Client: The site features a tyrosine on one strand of the target, near a helix. The target is the hydrogenase maturation factor HypA from Thermanaeromonas toyohensis, and the binder is a nanobody, numbered sequentially along its chain.

Target sequence: MHELSLMQSVINLVEEKAKAYGLVKVTKIKLVVGKMTMAFPEALEMAFSALSRGTVAQSAKLEIEQREVRLRCPNCELEFVPELPYFTCLRCGHVAYQFIQGRELYLEYFEGEGEG

Starting nanobody: QVQLVESGGGLVQAGGSLRLSCAASGRTLSTYNMGWFRQAPGKEREFVAAISWIDGWTYYADSVKGRFTISRDNAKNTVYLQMNSLKPEDTAVYYCAADESEILPLPSDWLYDYWGQGTQVTVSS

Backbone model:
Amino acid sequence: MHELSLMQSVINLVEEKAKAYGLVKVTKIKLVVGKMTMAFPEALEMAFSALSRGTVAQSAKLEIEQREVRLRCPNCELEFVPELPYFTCLRCGHVAYQFIQGRELYLEYFEGEGEG
Amino acid sequence: QVQLVESGGGLVQAGGSLRLSCAASGRTLSTYNMGWFRQAPGKEREFVAAISWIDGWTYYADSVKGRFTISRDNAKNTVYLQMNSLKPEDTAVYYCAADESEILPLPSDWLYDYWGQGTQVTVSS
């Protein structure tokens, strides 16, 4: 369900912009997704297959760049990759809440073809 | 239809600070993704910072991380760019941009529908 809602938002944006720029076929869609979003690539691919049907994006390659969660401990400043869902510093055990990366969620670009 | 007007640009010495404002009229910004872009003479327009309206998460170009902060004040219908530790390389026209999508477009400026006229920032050495 989470991935379905996210992919619907992506498809809506792509269709709107493809229409505005005169594209009749979208060939590639690039998403950047942090692991902390809990939006999994396989589920996003399944959602895309379902939601893109009958749209200008129907045959597009969906490319997903998944970003690892990286935190910085506020106590000892260690930068580390947590063992999700646990956010405790690997060195000192303090709860880390500063994300260096892993919460990204955006459409980087898409590509398409115009009316000829 | 939303109209965006940037202000707060000017001349500042390296190491100094400026705060840019982007005031919106016509519509409230509460459901808009907001971005700041900049264009130096002879260069392509480049992404600086963005804030997603859905989750409030902020994004920054690597060249400005740690120095610039994007924020919004929905009550004033305004988005800000706080620029600290300015460098001569930050000299550019800065543009505010807005997009209504439920997913943030980034760094692709062509995905943003609404643009301000720009405000000049000049950083002297």

How do they meet?

Consultant: That tyrosine is the target's Tyr106, touched by both CDR2 and CDR3 of the binder. CDR3 pairs with the strand through backbone hydrogen bonds and also reaches the helix. Every structure and binding effect here is computed, not measured. Each candidate is compared with the reference, the best design so far, beginning with the starting nanobody.

Client: Does changing the binder's leucine 106 to valine make it a weaker binder?

Consultant: No, predicted binding is about the same. Like leucine, valine at this CDR3 position rests against the target's Tyr106 and shares a backbone hydrogen bond with its Leu107. A smaller hydrophobic side chain seems sufficient, but without a gain the reference stays.

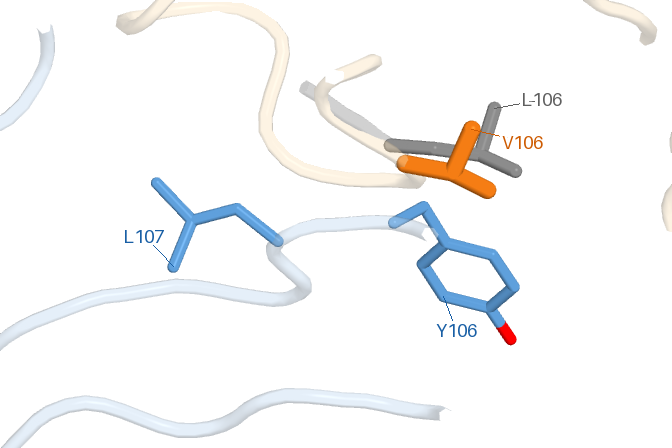
Leucine 106 to valine, with the old side chain gray, the new one orange, and the target's Tyr106 and Leu107 blue. The close-ups each come from a single predicted structure, whose polar contacts are dashed; the text goes by what most predictions agree on, which may be fewer bonds.

Client: Does tyrosine 59 to asparagine, in CDR2, impair binding?

Consultant: Yes, severely, in the prediction. The binder's Tyr59 lies against the target's Glu104 and Tyr106 and hydrogen-bonds to the backbone of its Leu105. The candidate has no reliably modelled binding position. Asparagine can form hydrogen bonds, but probably lacks the reach and broad surface needed here.

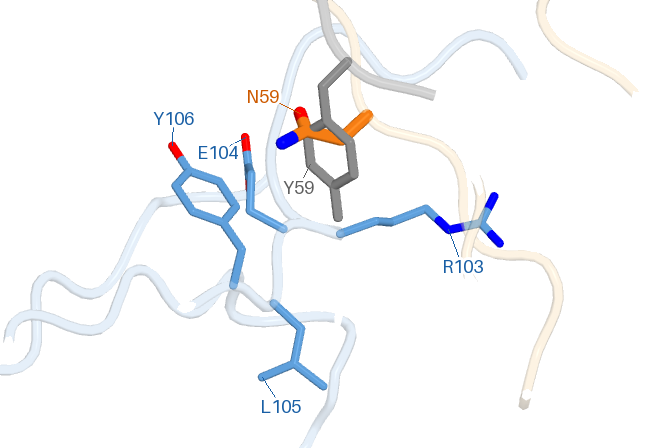
Tyrosine 59 to asparagine, near the target's Glu104, Leu105 and Tyr106.

Client: How does predicted affinity change with isoleucine 103 to leucine, in CDR3?

Consultant: It falls steeply. The binder's Ile103 sits between helix and strand, touching the target's Val10, Leu13 and Tyr106. Leucine keeps those neighbours and adds the target's Leu105 and Leu107, so lost contacts do not explain the drop. Isoleucine branches closer to the backbone, and that shape may fit better.

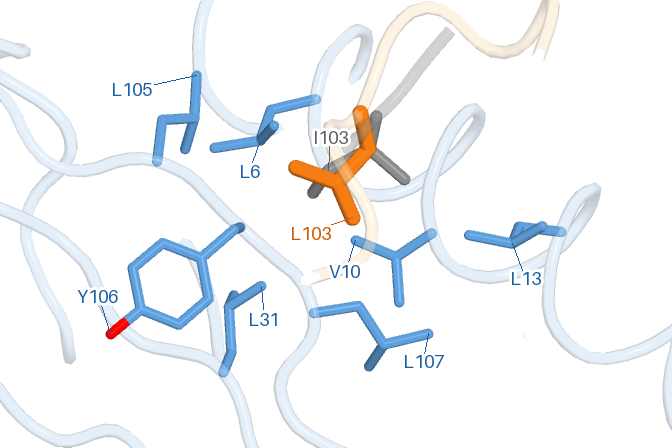
Isoleucine 103 to leucine, among the target's Val10, Leu13, Leu105, Tyr106 and Leu107.

Client: Does leucine 106 to arginine weaken the binder?

Consultant: Yes, it is predicted to be much weaker. Where leucine meets the target's Tyr106 and pairs with its Leu107, arginine leaves the whole docking uncertain. A long, charged side chain probably suits this spot poorly, since pressing it against the ring could cost it favorable contact with water.

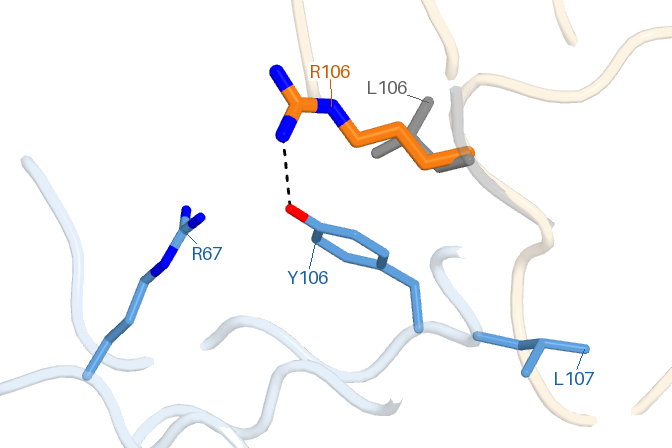
Leucine 106 to arginine, with the target's Arg67, Tyr106 and Leu107.

Client: Is binding impaired by tryptophan 57 to glutamate, in CDR2?

Consultant: No, predicted binding improves. Tryptophan leans on the target's Phe99 and Arg103. Glutamate gives up the phenylalanine but stays against the arginine and forms a salt bridge with it. That charge pairing likely accounts for the gain, which comes even though the binder's Asp99 loses its salt bridge to the target's Lys17. This candidate becomes the reference.

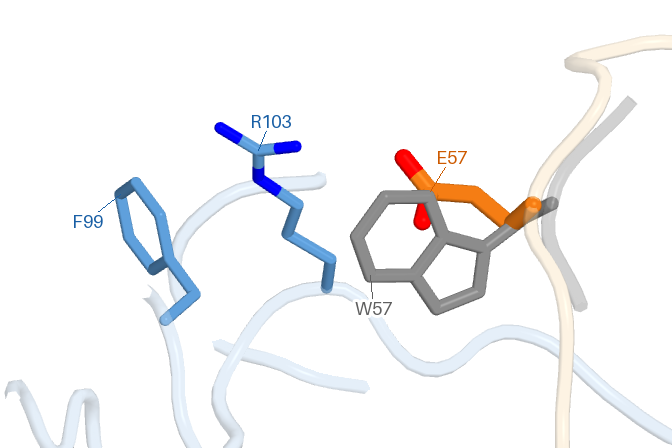
Tryptophan 57 to glutamate, beside the target's Phe99 and Arg103.

Client: Describe the change in predicted affinity from serine 108 to tyrosine.

Consultant: It drops sharply. The binder's Ser108, in CDR3, hydrogen-bonds to the backbone of the target's Glu108. With tyrosine, no dependable arrangement of the complex emerges. Serine holds its hydroxyl close to its own main chain, whereas tyrosine puts it beyond a bulky ring, for which there may be no room.

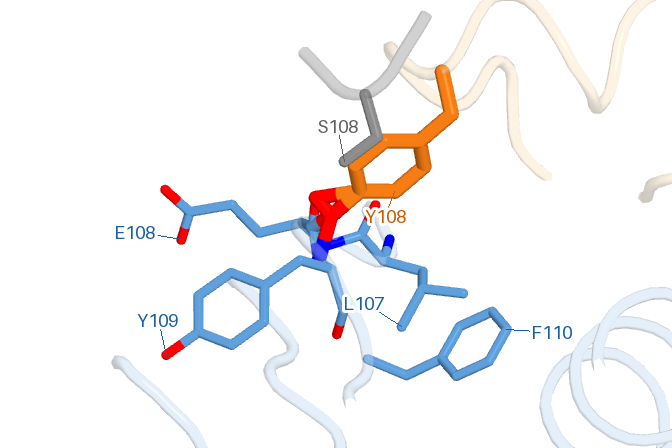
Serine 108 to tyrosine, alongside the target's Leu107, Glu108, Tyr109 and Phe110.

Client: Does leucine 106 to lysine give a weaker binder?

Consultant: Yes, far weaker by the prediction. Lysine keeps leucine's contact with the target's Tyr106 and the backbone bond to its Leu107, and adds a hydrogen bond to that tyrosine. The binder's Asp99 even regains its salt bridge with the target's Lys17. The contacts do not explain the loss, but together with arginine it suggests positive charge is unwelcome here.

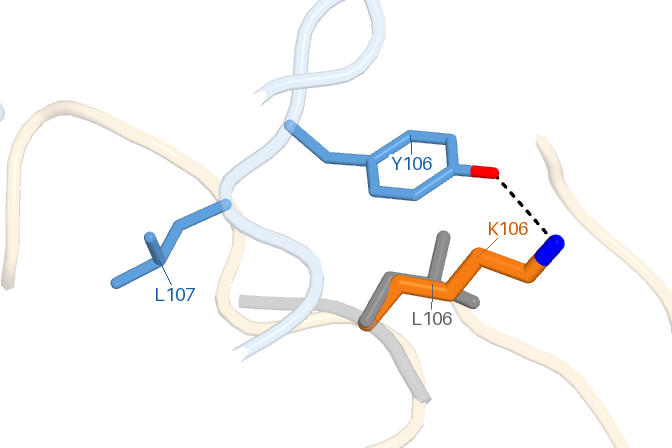
Leucine 106 to lysine, next to the target's Tyr106 and Leu107.

Client: Does leucine 104 to isoleucine, in CDR3, impair binding?

Consultant: No, it improves modelled binding. Both side chains touch the target's Tyr106, and the backbone bond with its Leu107 persists. The salt bridge from the binder's Asp99 to the target's Lys17 returns, though the lysine candidate shows that this guarantees nothing. Isoleucine favors an extended backbone, which may steady the strand pairing. This is the new reference, carrying Glu57 and Ile104.

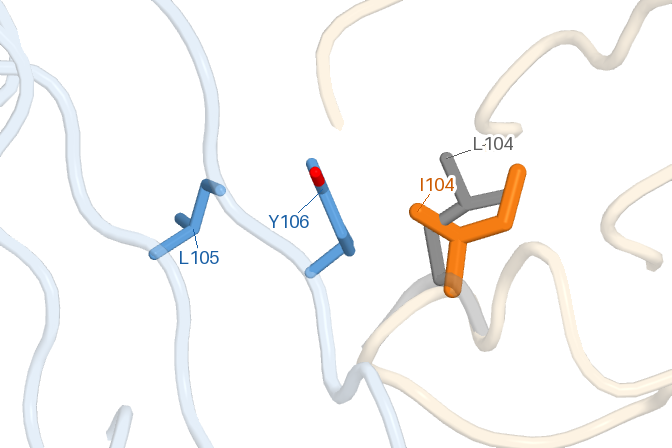
Leucine 104 to isoleucine, by the target's Leu105 and Tyr106.

Client: What happens to predicted affinity with tryptophan 110 to proline?

Consultant: It falls a long way. The binder's Trp110, in CDR3, lies against the target's Tyr21 and Phe110. Proline preserves the backbone hydrogen bond to Tyr21 but loses both ring contacts. The binder's Leu111 now touches that tyrosine, while its Ser108 loses the bond to the target's Glu108. Proline probably leaves aromatic surface uncovered and may distort the loop.

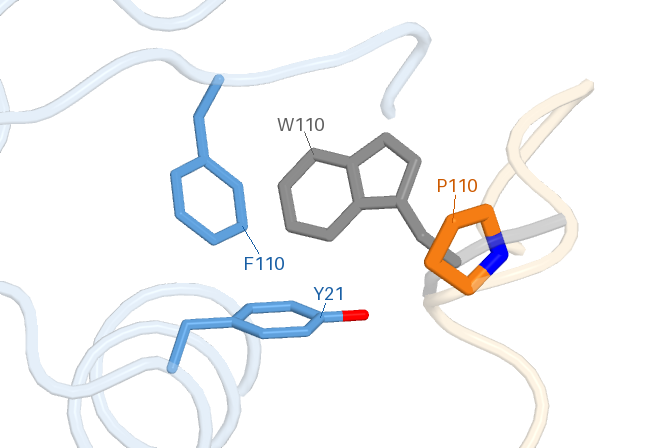
Tryptophan 110 to proline, facing the target's Tyr21 and Phe110.

Client: Is the binder weaker with tyrosine 59 changed to methionine?

Consultant: Yes, it is expected to be much weaker. Tyrosine's contacts with the target's Glu104, Leu105 and Tyr106 give way to a complex that cannot be placed with confidence. Methionine is long and hydrophobic, but has neither a flat ring nor a hydroxyl, and either absence could matter.

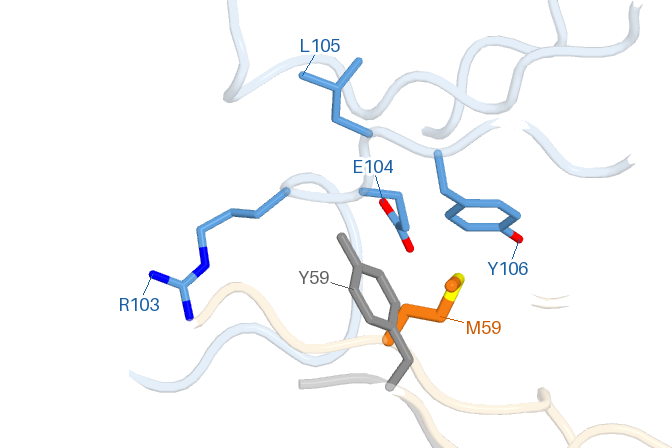
Tyrosine 59 to methionine, near the target's Glu104, Leu105 and Tyr106.

Client: Does leucine 111 to alanine, in CDR3, hurt binding?

Consultant: Yes, predicted binding suffers badly. Leucine nestles against the target's Lys17 and Phe110, while alanine retains only the backbone hydrogen bond to Lys17. The binder's Trp110 now touches that lysine, but its Asp99 loses the salt bridge and its Ser108 the hydrogen bond. Leucine's bulk seems to fill this space and support the surrounding loop.

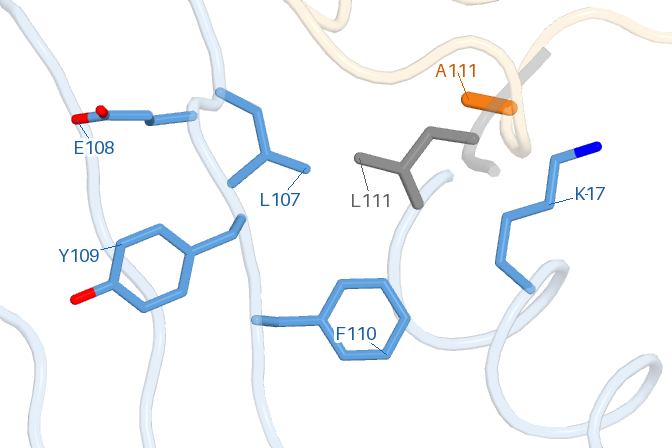
Leucine 111 to alanine, with the target's Lys17, Glu108 and Phe110.

Client: Describe the effect of isoleucine 104 to tyrosine on predicted affinity.

Consultant: It declines steeply. Isoleucine touches the target's Tyr106 while its backbone pairs with the target's Leu107, but the tyrosine candidate finds no convincing bound position. Since leucine and isoleucine both fit, the large ring plausibly crowds the paired strands.

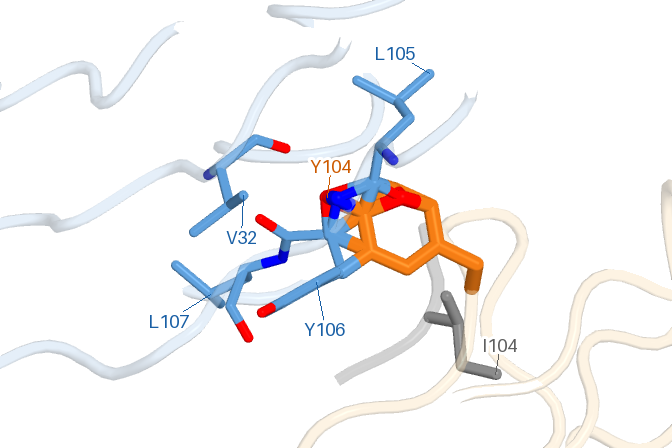
Isoleucine 104 to tyrosine, near the target's Val32, Leu105, Tyr106 and Leu107.

Client: Does glutamate 57 to aspartate make a weaker binder?

Consultant: Yes, weaker in the prediction. Aspartate still forms the salt bridge with the target's Arg103, but no longer lies snugly against it. The charge is the same, so glutamate's extra methylene probably supplies useful reach and contact. Glu57 stays.

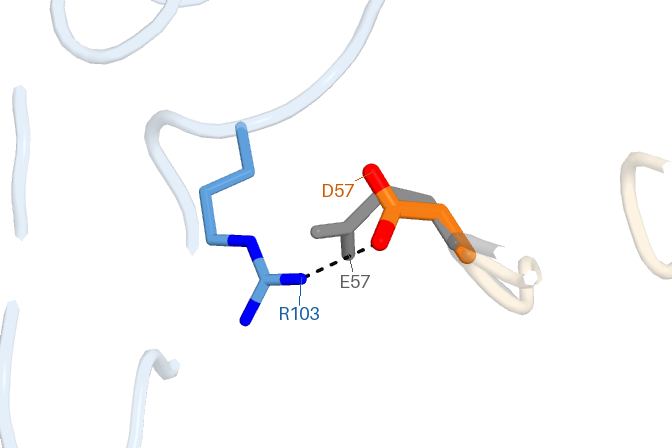
Glutamate 57 to aspartate, opposite the target's Arg103.

Client: Does leucine 106 to isoleucine impair binding?

Consultant: No, predicted binding is left essentially intact. The contact with the target's Tyr106 and the backbone bond with its Leu107 both remain. As with valine, a branched hydrophobic side chain appears to be enough. The reference keeps leucine.

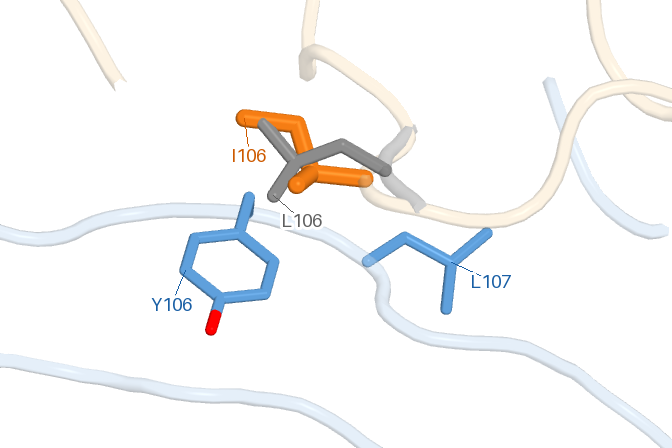
Leucine 106 to isoleucine, beside the target's Tyr106 and Leu107.

Client: How does predicted affinity respond to isoleucine 103 to methionine?

Consultant: It falls sharply. In the current reference, the binder's Ile103 touches the target's Ser9, Val10, Leu13 and Tyr106. Methionine trades the contact with Leu13 for one with the target's Leu105. Leucine keeps Leu13 and also fares badly, so the likelier common cause is the loss of isoleucine's compact shape.

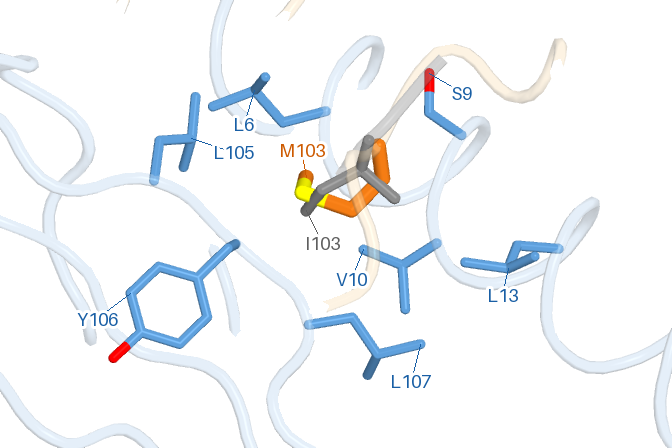
Isoleucine 103 to methionine, among the target's Ser9, Val10, Leu13, Leu105 and Tyr106.

Client: Does isoleucine 103 to glutamate weaken the binder?

Consultant: Yes, greatly, as modelled. Isoleucine's fit against the target's Val10, Leu13 and Tyr106 is replaced by no trustworthy binding arrangement. Beyond changing the shape, glutamate would put a charge in largely hydrophobic surroundings, which is usually costly.

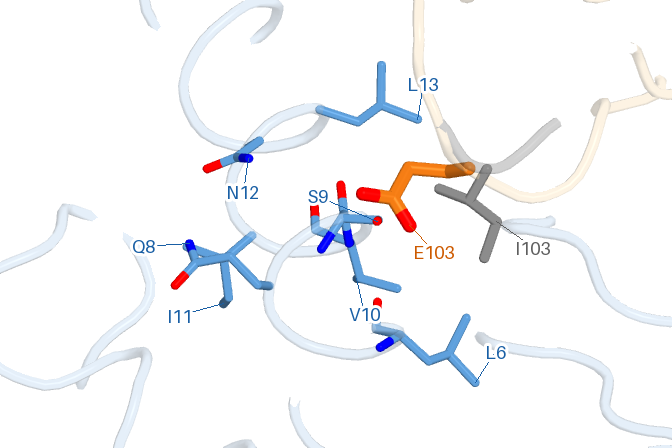
Isoleucine 103 to glutamate, overlaid on the reference's pose, by the target's Leu6, Ser9, Val10 and Leu13.

Client: Is binding impaired by tyrosine 59 to phenylalanine?

Consultant: Yes, the predicted loss is large. The ring still lies against the target's Glu104 and Tyr106, but the hydrogen bond to the backbone of its Leu105 disappears. Only the hydroxyl is removed, which points to that bond as important. Asparagine and methionine presumably cannot reproduce its placement either.

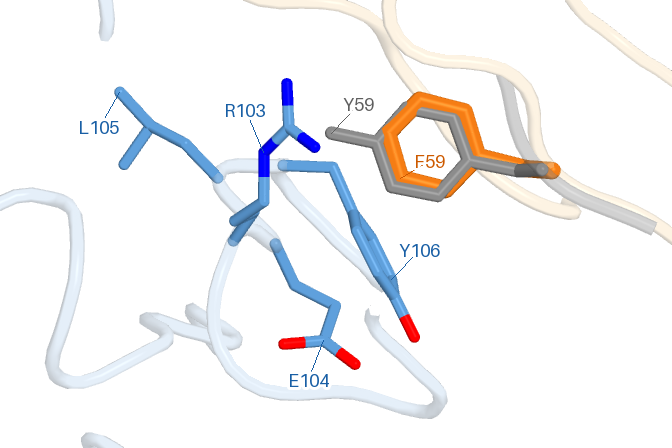
Tyrosine 59 to phenylalanine, near the target's Glu104, Leu105 and Tyr106.

Client: Describe the change in predicted affinity from aspartate 55 to methionine, in CDR2.

Consultant: It drops markedly. The binder's Asp55 only grazes the target's Leu105, and methionine makes no lasting contact with the target. The contacts do not account for so large an effect. Aspartate might help shape CDR2, but that is conjecture.

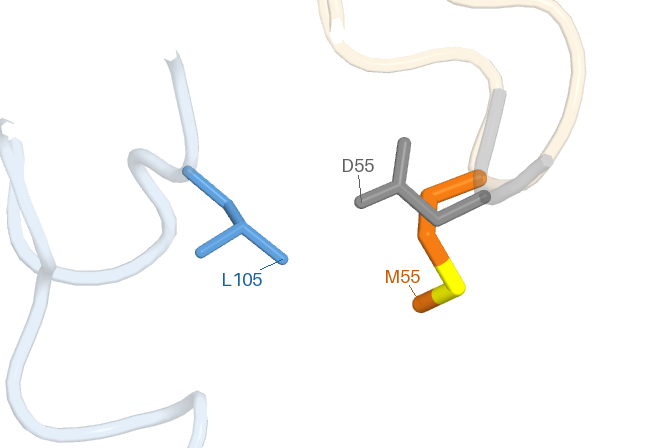
Aspartate 55 to methionine, near the target's Leu105.

Client: Which design is best overall?

Consultant: The one combining tryptophan 57 to glutamate with leucine 104 to isoleucine. Its predicted binding is far better than the starting nanobody's, and its interface is modelled with confidence.

Final sequence: QVQLVESGGGLVQAGGSLRLSCAASGRTLSTYNMGWFRQAPGKEREFVAAISWIDGETYYADSVKGRFTISRDNAKNTVYLQMNSLKPEDTAVYYCAADESEIIPLPSDWLYDYWGQGTQVTVSS

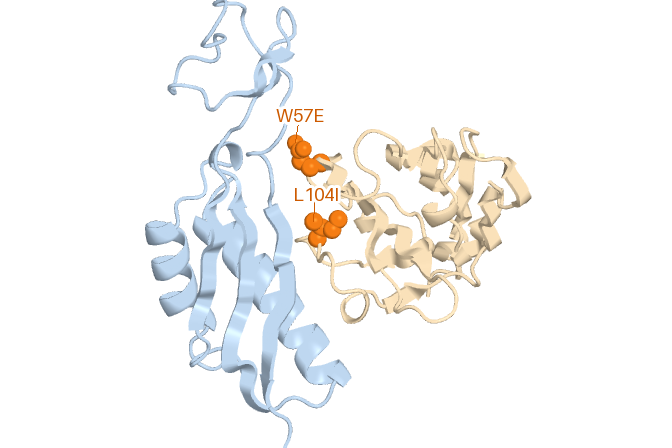
The final complex, with the target pale blue, the binder pale orange, and the replaced side chains, Glu57 and Ile104, as orange spheres.

Client: What does this target want from a binder?

Consultant: The predictions favor a CDR3 that pairs with the target's backbone at Leu107 and sets branched hydrophobic side chains against its Tyr106. On the binder, that means isoleucine at 103, isoleucine ahead of leucine at 104, and leucine, valine or isoleucine at 106. Further along, they favor a small hydrogen-bonding serine at 108, with the bulk of Trp110 and Leu111 covering the target's Lys17, Tyr21 and Phe110. In CDR2, they favor Tyr59 with its hydroxyl, glutamate at 57 for both charge and reach toward the target's Arg103, and keeping Asp55.

They argue against positive charge at binder position 106, large rings at 104 or 108, and smaller side chains at 110 or 111. At 59 and 103, even close chemical relatives are predicted to bind much more weakly.